The target was a bacterial carbohydrate kinase FGGY N-terminal domain-containing protein.

Target sequence: MSPTVLGIDLGTSSVKAVVARLDGTVVAQARGGYPVSHPRLGWSETPTGDWFDATAGAVRAAVAEAGSQPVAIGLSGQMHGVVLADEDGRAIRPAMLWSDSRAVDQIQEYDRLPDPLLARLANPLSPGMAGPLLAWLVIHEAVTYRAARWTLQPKDWLRAQLTGRFATEPSDASATLLYDIAGDTWSTELLGALGLDAAKLPPILGCSAAPAGRLTVAAAARLGLRPGVPVAAGAADTAAAALGSRLTEPERSS

Starting minibinder sequence: SLRELFRALAEYVYLLIRYFEAEDAGDEAEAAAIFERMKSKYEEIMELLEEVLAELRRGGRRRR

In silico complex, binder last:
Amino acid sequence: MSPTVLGIDLGTSSVKAVVARLDGTVVAQARGGYPVSHPRLGWSETPTGDWFDATAGAVRAAVAEAGSQPVAIGLSGQMHGVVLADEDGRAIRPAMLWSDSRAVDQIQEYDRLPDPLLARLANPLSPGMAGPLLAWLVIHEAVTYRAARWTLQPKDWLRAQLTGRFATEPSDASATLLYDIAGDTWSTELLGALGLDAAKLPPILGCSAAPAGRLTVAAAARLGLRPGVPVAAGAADTAAAALGSRLTEPERSS
Amino acid sequence: SLRELFRALAEYVYLLIRYFEAEDAGDEAEAAAIFERMKSKYEEIMELLEEVLAELRRGGRRRR
């Protein structure tokens, strides 16, 4: 029997866990749902505990069905949005999601930036991206922003829960409107212009091929897995996305 | 092709496991050599993924 891998796809309102052989044959899968709350018109939030609980449930169910312990874990997930967390990675407010539109005024702040700086961001502007959302938090929830040790995208937050390491990889970082594509680093000019503290942003892994870490004892217990399982960054995130894409394609099942 | 993508991903997973084995053994030279192979495989994976994603975008809908 060939070894299996675990793909976790953290979506906006549900998570999928897929156990597959290395040839792509799906052995088992499961999902867990979580609601998106809308405290005001245009706001979209989720408590991150709902993400972790649904992930743990889906992983336990998929691994039990497969009867196989995976040898590696890949994550993919919703792009954009932001999680504010303390030093230990505990969220200090509900996550703001990619579909959140509260930061529309902060999009105007971006529109006033010099064209060369905007070009280096290499993304269309959207109020649900991390940069505008953080700029909104600096103005409207300043006490909470100052209390945060980490400002993370949803997938990077989940990976930190699994590995105990706070990091992002270049492809995720490039989607924040805070990343300088040409320099392969956080844009100090933009952070300064928005009043953002660079120390709250995670370190960027040297390349997307880099290992992201290994499953901690605590996370392994919650997920029903063995501790020490490698968690990959870009390439296994790519594998998780491919597996998730294969499973969400309805033409194959019709 | 999707078959080629999964073969490349499998090789990357094998390299990842070997990377941590070398790291656990304290063999820095082996870990570094494996990491260079991981980078090469990642580039191959990204090319294959673009081909696969292009086909999926033409044939279906993707969640955001």
């Amino acid at each position: 029997m060939s070894p299996t891998v675990l793909g976790i796809d953290l979506g906006t309102s549900s998570v999928k866990a897929v156990v597959a052989r290395l040839d792509g044959t799906v052995v088992a899968q499961a999902r867990g749902g979580y609601p998106v709350s809308h405290p005001r018109l245009g706001w979209s939030e989720t408590p991150t505990g709902d993400w972790f609980d649904a992930t743990a449930g889906a992983v336990r169910a998929a691994v039990a069905e497969a009867g196989s312990q995976p040898v590696a874990i890949g994550l993919s997930g919703q792009m954009h949005g932001v999680v504010l967390a303390d030093e230990d990675g505990r969220a200090i407010r509900p996550a703001m999601l990619w579909s959140d539109s509260r930061a529309v005024d902060q999009i105007q702040e971006y529109d006033r930036l010099p064209d060369p700086l905007l070009a280096r961001l290499a993304n269309p502007l959207s109020p649900g991206m991390a940069g505008p959302l953080l700029a909104w938090l600096v103005i409207h929830e300043a006490v909470t922003y100052r209390a945060a040790r980490w400002t993370l995208q949803p997938k990077d937050w989940l990976r930190a829960q699994l590995t105990g390491r706070f990091a992002t990889e270049p492809s995720d970082a490039s989607a924040t409107l805070l990343y300088d594509i040409a320099g392969d680093t956080w844009s100090t000019e933009l952070l300064g212009a928005l009043g953002l503290d660079a120390a709250k942003l995670p370190p960027i892994l040297g390349c997307s091929a880099a290992p992201a870490g290994r499953l901690t004892v605590a996370a392994a217990a919650r997920l029903g897995l063995r501790p020490g399982v490698p968690v990959a960054a870009g390439a296994a995130d790519t594998a998780a996305a491919a597996l998730g894409s294969r499973l969400t394609e309805p033409e194959r099942s019709s | 092709s999707l078959r080629e993508l999964f073969r490349a991903l499998a090789e990357y997973v094998y390299l990842l496991i070997r990377y941590f084995e070398a790291e656990d053994a304290g063999d820095e030279a082996e870990a570094a050599a494996i990491f260079e192979r991981m980078k090469s495989k990642y580039e191959e994976i990204m090319e294959l993924l673009e081909e696969v994603l292009a086909e999926l975008r033409r044939g279906g809908r993707r969640r955001r």

All structures and binding effects described here were computed, and none represents an experimental measurement.

The first variant carried L16F in helix 1 of the binder, where the leucine lay against target residues P211, P230 and A232. It was expected to be a much weaker binder than the starting design, which remained the reference. No reliable placement was found for it, possibly because a rigid phenyl ring was too bulky for the space among these residues.

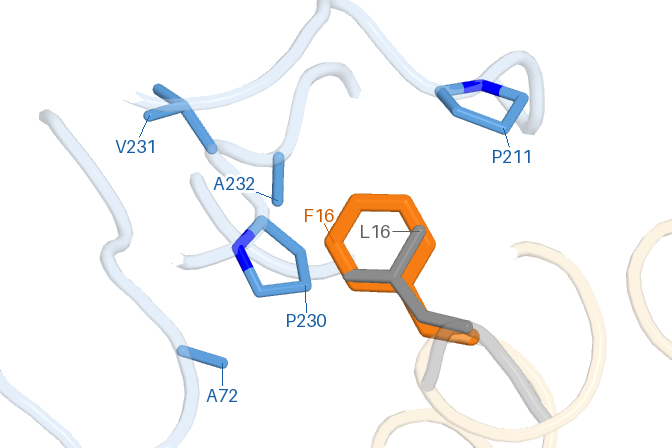
L16F is shown with the old side chain in gray, the new one in orange and target residues, including P211, P230 and A232, in blue. In every panel, a dashed line is a polar contact in that particular model; the description keeps to bonds found in a majority of the models.

F6D + I45P changed both helices. F6 in helix 1 covered target D23, G24 and L243, while I45 in helix 2 only grazed target A235. The predicted effect was negative, and the binding arrangement was uncertain. Aspartate may have been repelled by D23 and proline may have disrupted helix 2, but the two effects could not be separated.

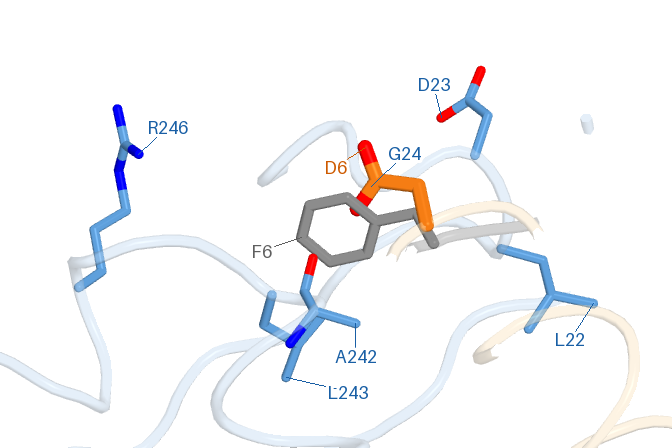
F6D is shown near target D23, G24 and L243.

V13P + F20W replaced two helix 1 residues, with V13 contacting target V5 and L22, and F20 resting on target P211, G213, R214 and P230. This variant came out far behind in the prediction and could not be placed reliably. A proline in mid-helix, an oversized indole ring or both could have been responsible.

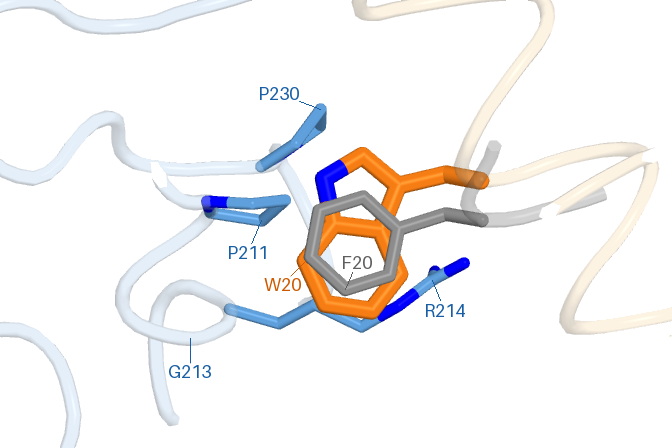
F20W is shown with target P211, G213, R214 and P230.

L16F + L56Y combined the change beside target P211, P230 and A232 with one at a helix 2 leucine that had no consistent target contact. The pair was computed to be strongly unfavorable, again without a dependable model of the complex. L16F alone had behaved similarly, so the tyrosine offered no evident rescue.

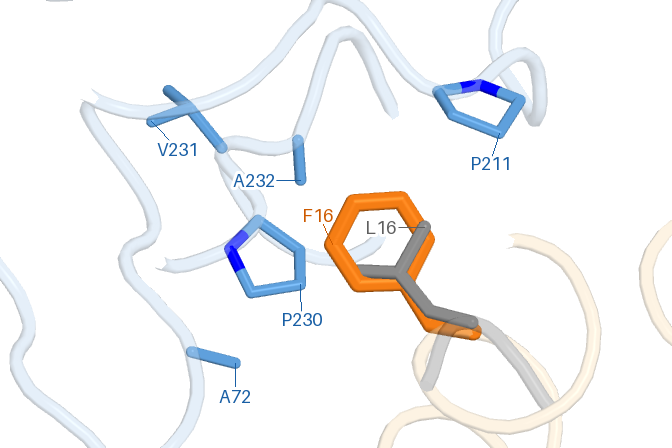
L16F, from the double mutant, is shown among target P211, P230 and A232.

L9V + V13T altered the helix 1 residues that met target A239 (L9) and target V5 and L22 (V13). The mutations were expected to reduce affinity. V9 only brushed target A236 and A239, and T13 kept L22 but lost V5, although binder Y12 gained target A236. A shorter side chain at 9 and a hydroxyl in nonpolar surroundings at 13 may both have loosened the fit.

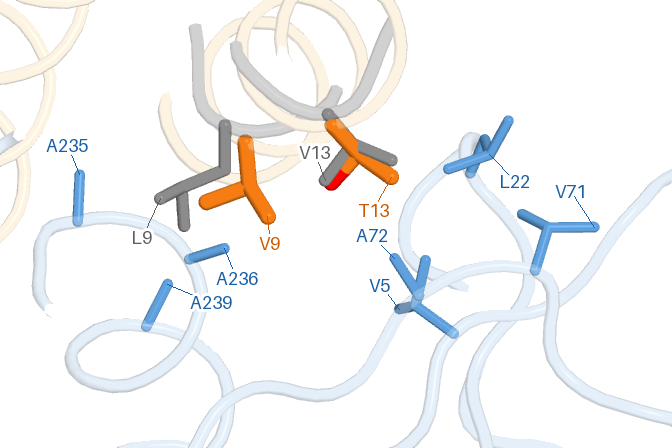
L9V + V13T is shown near target V5, L22, A236 and A239.

Y42E removed a helix 2 ring that lay along target S208, A209, G234 and A235. Predicted binding was essentially unchanged, and the reference was retained. E42 made only light contact with target residues 233 to 236, and the binder shifted. Its L5, F6 and Y12 gained target L243, L247 and A236, respectively, while L9 lost A239 and Y12 lost A235 and its hydrogen bond to the A209 backbone. These gains and losses may have offset one another.

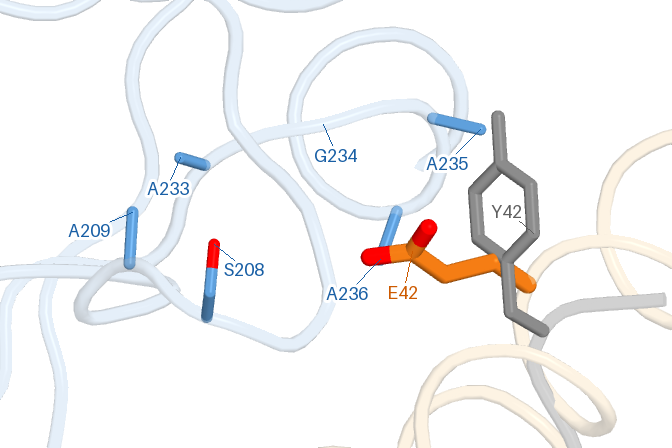
Y42E is shown beside target S208, A209, G234 and A235.

F20L exchanged the ring on target P211, G213, R214 and P230 for an aliphatic side chain. It was expected to reduce affinity sharply, and no trustworthy bound position emerged. Since leucine is also hydrophobic, the site probably depended on the size and flat shape of phenylalanine.

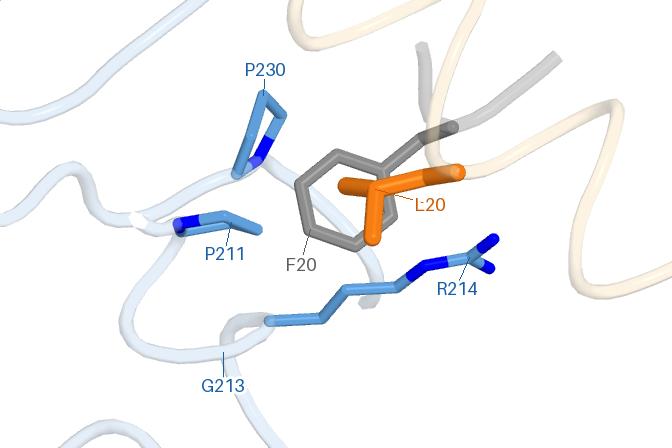
F20L is shown with target P211, G213, R214 and P230.

Y19T shortened a helix 1 residue that leaned on target P211. The variant came out behind in the prediction, with its placement unresolved. Aromatic rings stack well against proline, and threonine, which is also less suited to helices, probably could not replace that contact.

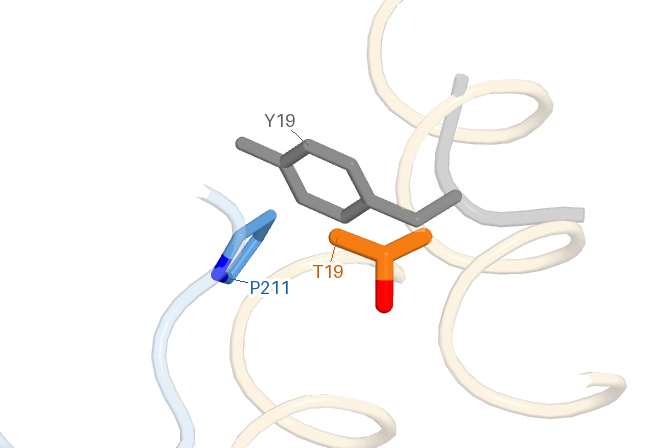
Y19T is shown next to target P211.

D24N + R62N neutralized two binder charges. D24 in helix 1 formed a salt bridge with target R214, whereas R62 in helix 2 had no lasting target contact. The predicted effect was negative. N24 scarcely reached R214, N62 remained unengaged, and the binder moved, separating L9 from target A239 and Y12 from target A235. Loss of the salt bridge was the likelier cause, although it was not tested alone.

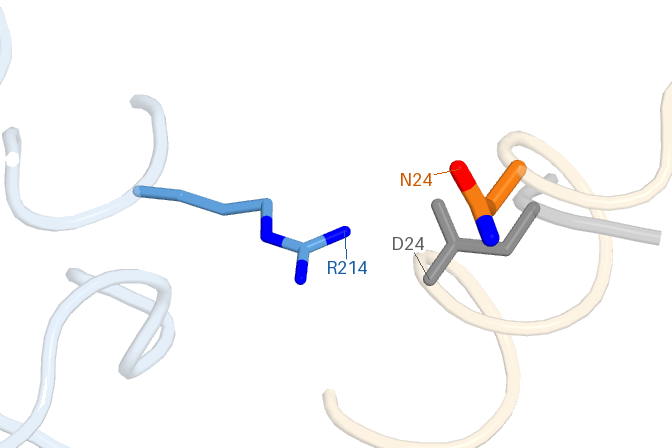
D24N is shown next to target R214.

L9Q put a polar amide in place of the leucine touching target A239. This variant was expected to be a stronger binder and became the reference. Q9 lay against target A240 in a shifted complex, where binder L2 and L56 gained target L247, Y42 gained target A236 and Y12 lost target A235. Because Q9 showed no hydrogen bond here, the benefit may have come from the repositioning, which the shorter valine might not have supported.

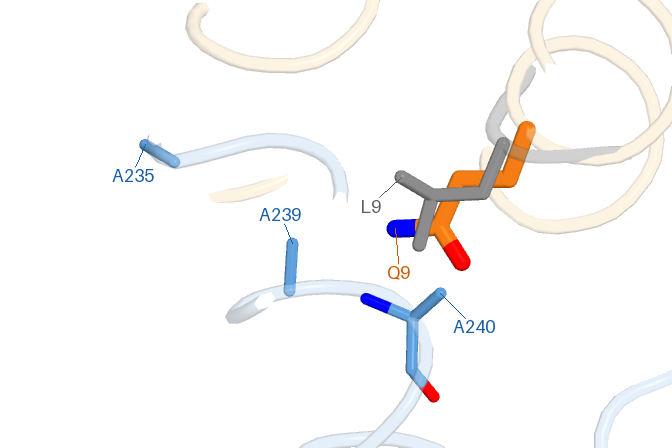
L9Q is shown near target A235, A239 and A240.

F6Q + L53F was made on this new background, in which F6 touched target D23, G24 and G244, and L53 in helix 2 just reached target R246. The combination was computed to be unfavorable. Q6 hydrogen-bonded to the D23 backbone but lost both glycines, F53 lay against target R246 and L247, and binder L2 lost L247. The new interactions apparently did not compensate for the surface the ring at position 6 had covered.

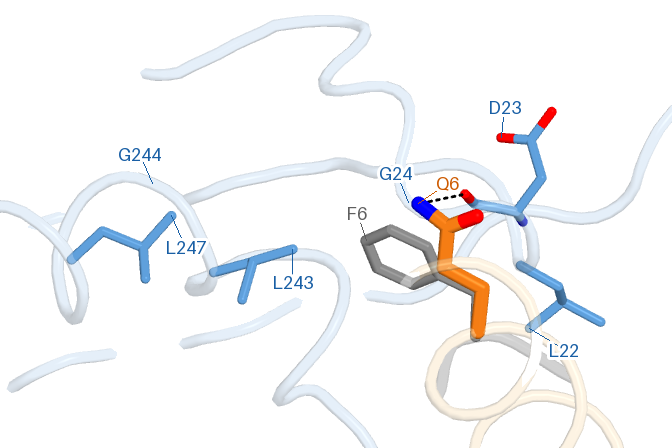
F6Q is shown near target D23, G24 and G244.

F35Y + Y42G affected two helix 2 rings: F35 contacted target C207, A210 and P211, and Y42 contacted target S208, A209 and A236. The pair was expected to enhance affinity and was carried forward with L9Q as the reference. Y35 kept A210 and P211 and added a hydrogen bond to the target G206 backbone, while G42 only skimmed A209. Binder Q9 gave up target A240 for contact with T238 and a hydrogen bond to the A239 backbone, Y12 gained target A232, and L2 lost target L247. The added hydroxyl and the space freed at position 42 could each have helped, but neither was isolated.

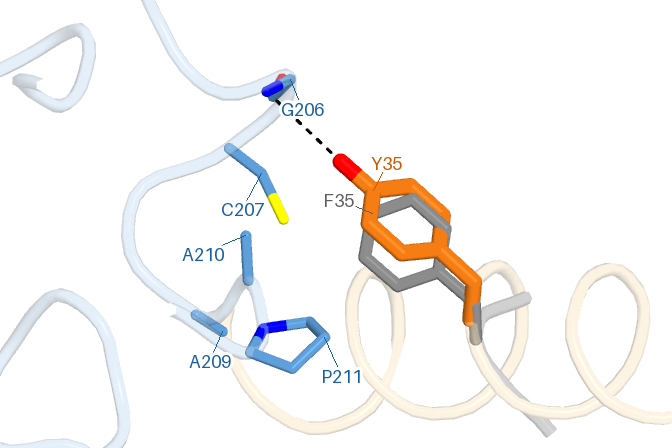
F35Y is shown with target G206, C207, A210 and P211.

Y12W + F20L changed two aromatic residues in helix 1. Y12 hydrogen-bonded to the target A209 backbone and contacted A209, A232, A236 and D237, while F20 still covered target P211, G213, R214 and P230. The predicted effect was strongly negative. W12 lost the hydrogen bond and A236, and L20 lost P211 and G213 despite forming a backbone hydrogen bond with R214. Binder L2 gained target L243, but Q9 lost T238, V13 lost D237 and Y35 lost its bond to G206. Given the earlier result for F20L, the share due to tryptophan was unclear.

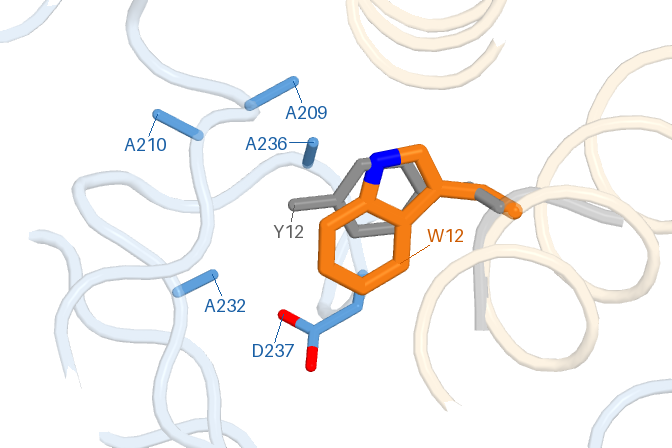
Y12W is shown among target A209, A232, A236 and D237.

I17L + Y35V replaced the helix 1 isoleucine on target V71 and the tyrosine that engaged target G206, A210 and P211. The variant was expected to be a far weaker binder. L17 contacted target P230 instead of V71, and V35 retained only P211. Binder Q9 and V13 also lost target T238 and D237, respectively. Removing the ring and its hydroxyl plausibly weakened the hold on this loop, though the altered branching at position 17 may have contributed.

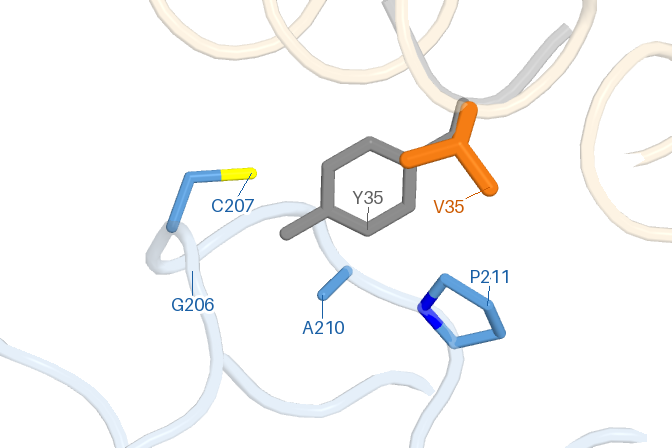
Y35V is shown with target G206, A210 and P211.

F6H + Y12D replaced F6, then on target D23, G24, A239 and A240, and Y12, which was bonded to the target A209 backbone and touched A232, A236 and D237. The variant came out behind in the prediction. H6 hydrogen-bonded to the D23 backbone but lost A239 and A240. D12 kept only D237, placing two negative charges together. Binder L53 gained target L247, but V52 lost target L243, and Q9 lost T238 and its bond to A239. Charge repulsion and reduced nonpolar contact were both plausible causes.

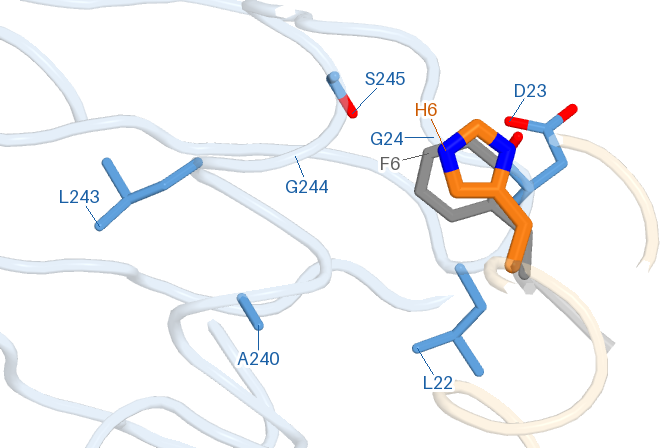
F6H is shown near target D23, G24 and A240.

The best design overall carried L9Q + F35Y + Y42G. It came out far ahead of the starting design in the prediction, with a confidently modelled interface.

Final sequence: SLRELFRAQAEYVYLLIRYFEAEDAGDEAEAAAIYERMKSKGEEIMELLEEVLAELRRGGRRRR

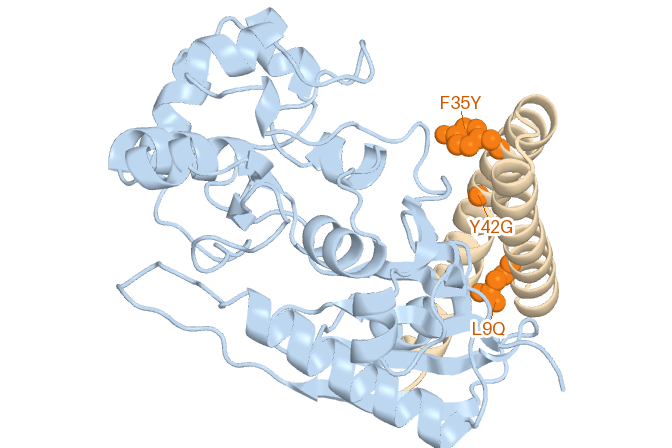
The final complex is shown with the target in pale blue, the binder in pale orange and the side chains that differ from the start as orange spheres.

The predictions favored a close nonpolar fit around target P211 and P230, with leucine at binder position 16, phenylalanine at 20 and tyrosine at 19, each supported by a single mutation. Double mutants suggested keeping F6 over target D23 and G24, V13 against V5 and L22, and I17 against V71. In the final model, binder L49, V52, L53 and L56 also covered target L243 and L247.

The favored polar groups mostly met the target backbone: Q9 at T238 and A239, Y12 at A209 and Y35 at G206. An acidic residue at binder position 24 complemented target R214, and position 42 did not need a ring. The predictions argued against a bulkier ring at 16 or a smaller side chain at 19 or 20. With less certainty, they also disfavored polar replacements at 6, prolines within the helices and acidic side chains beside target D23 or D237.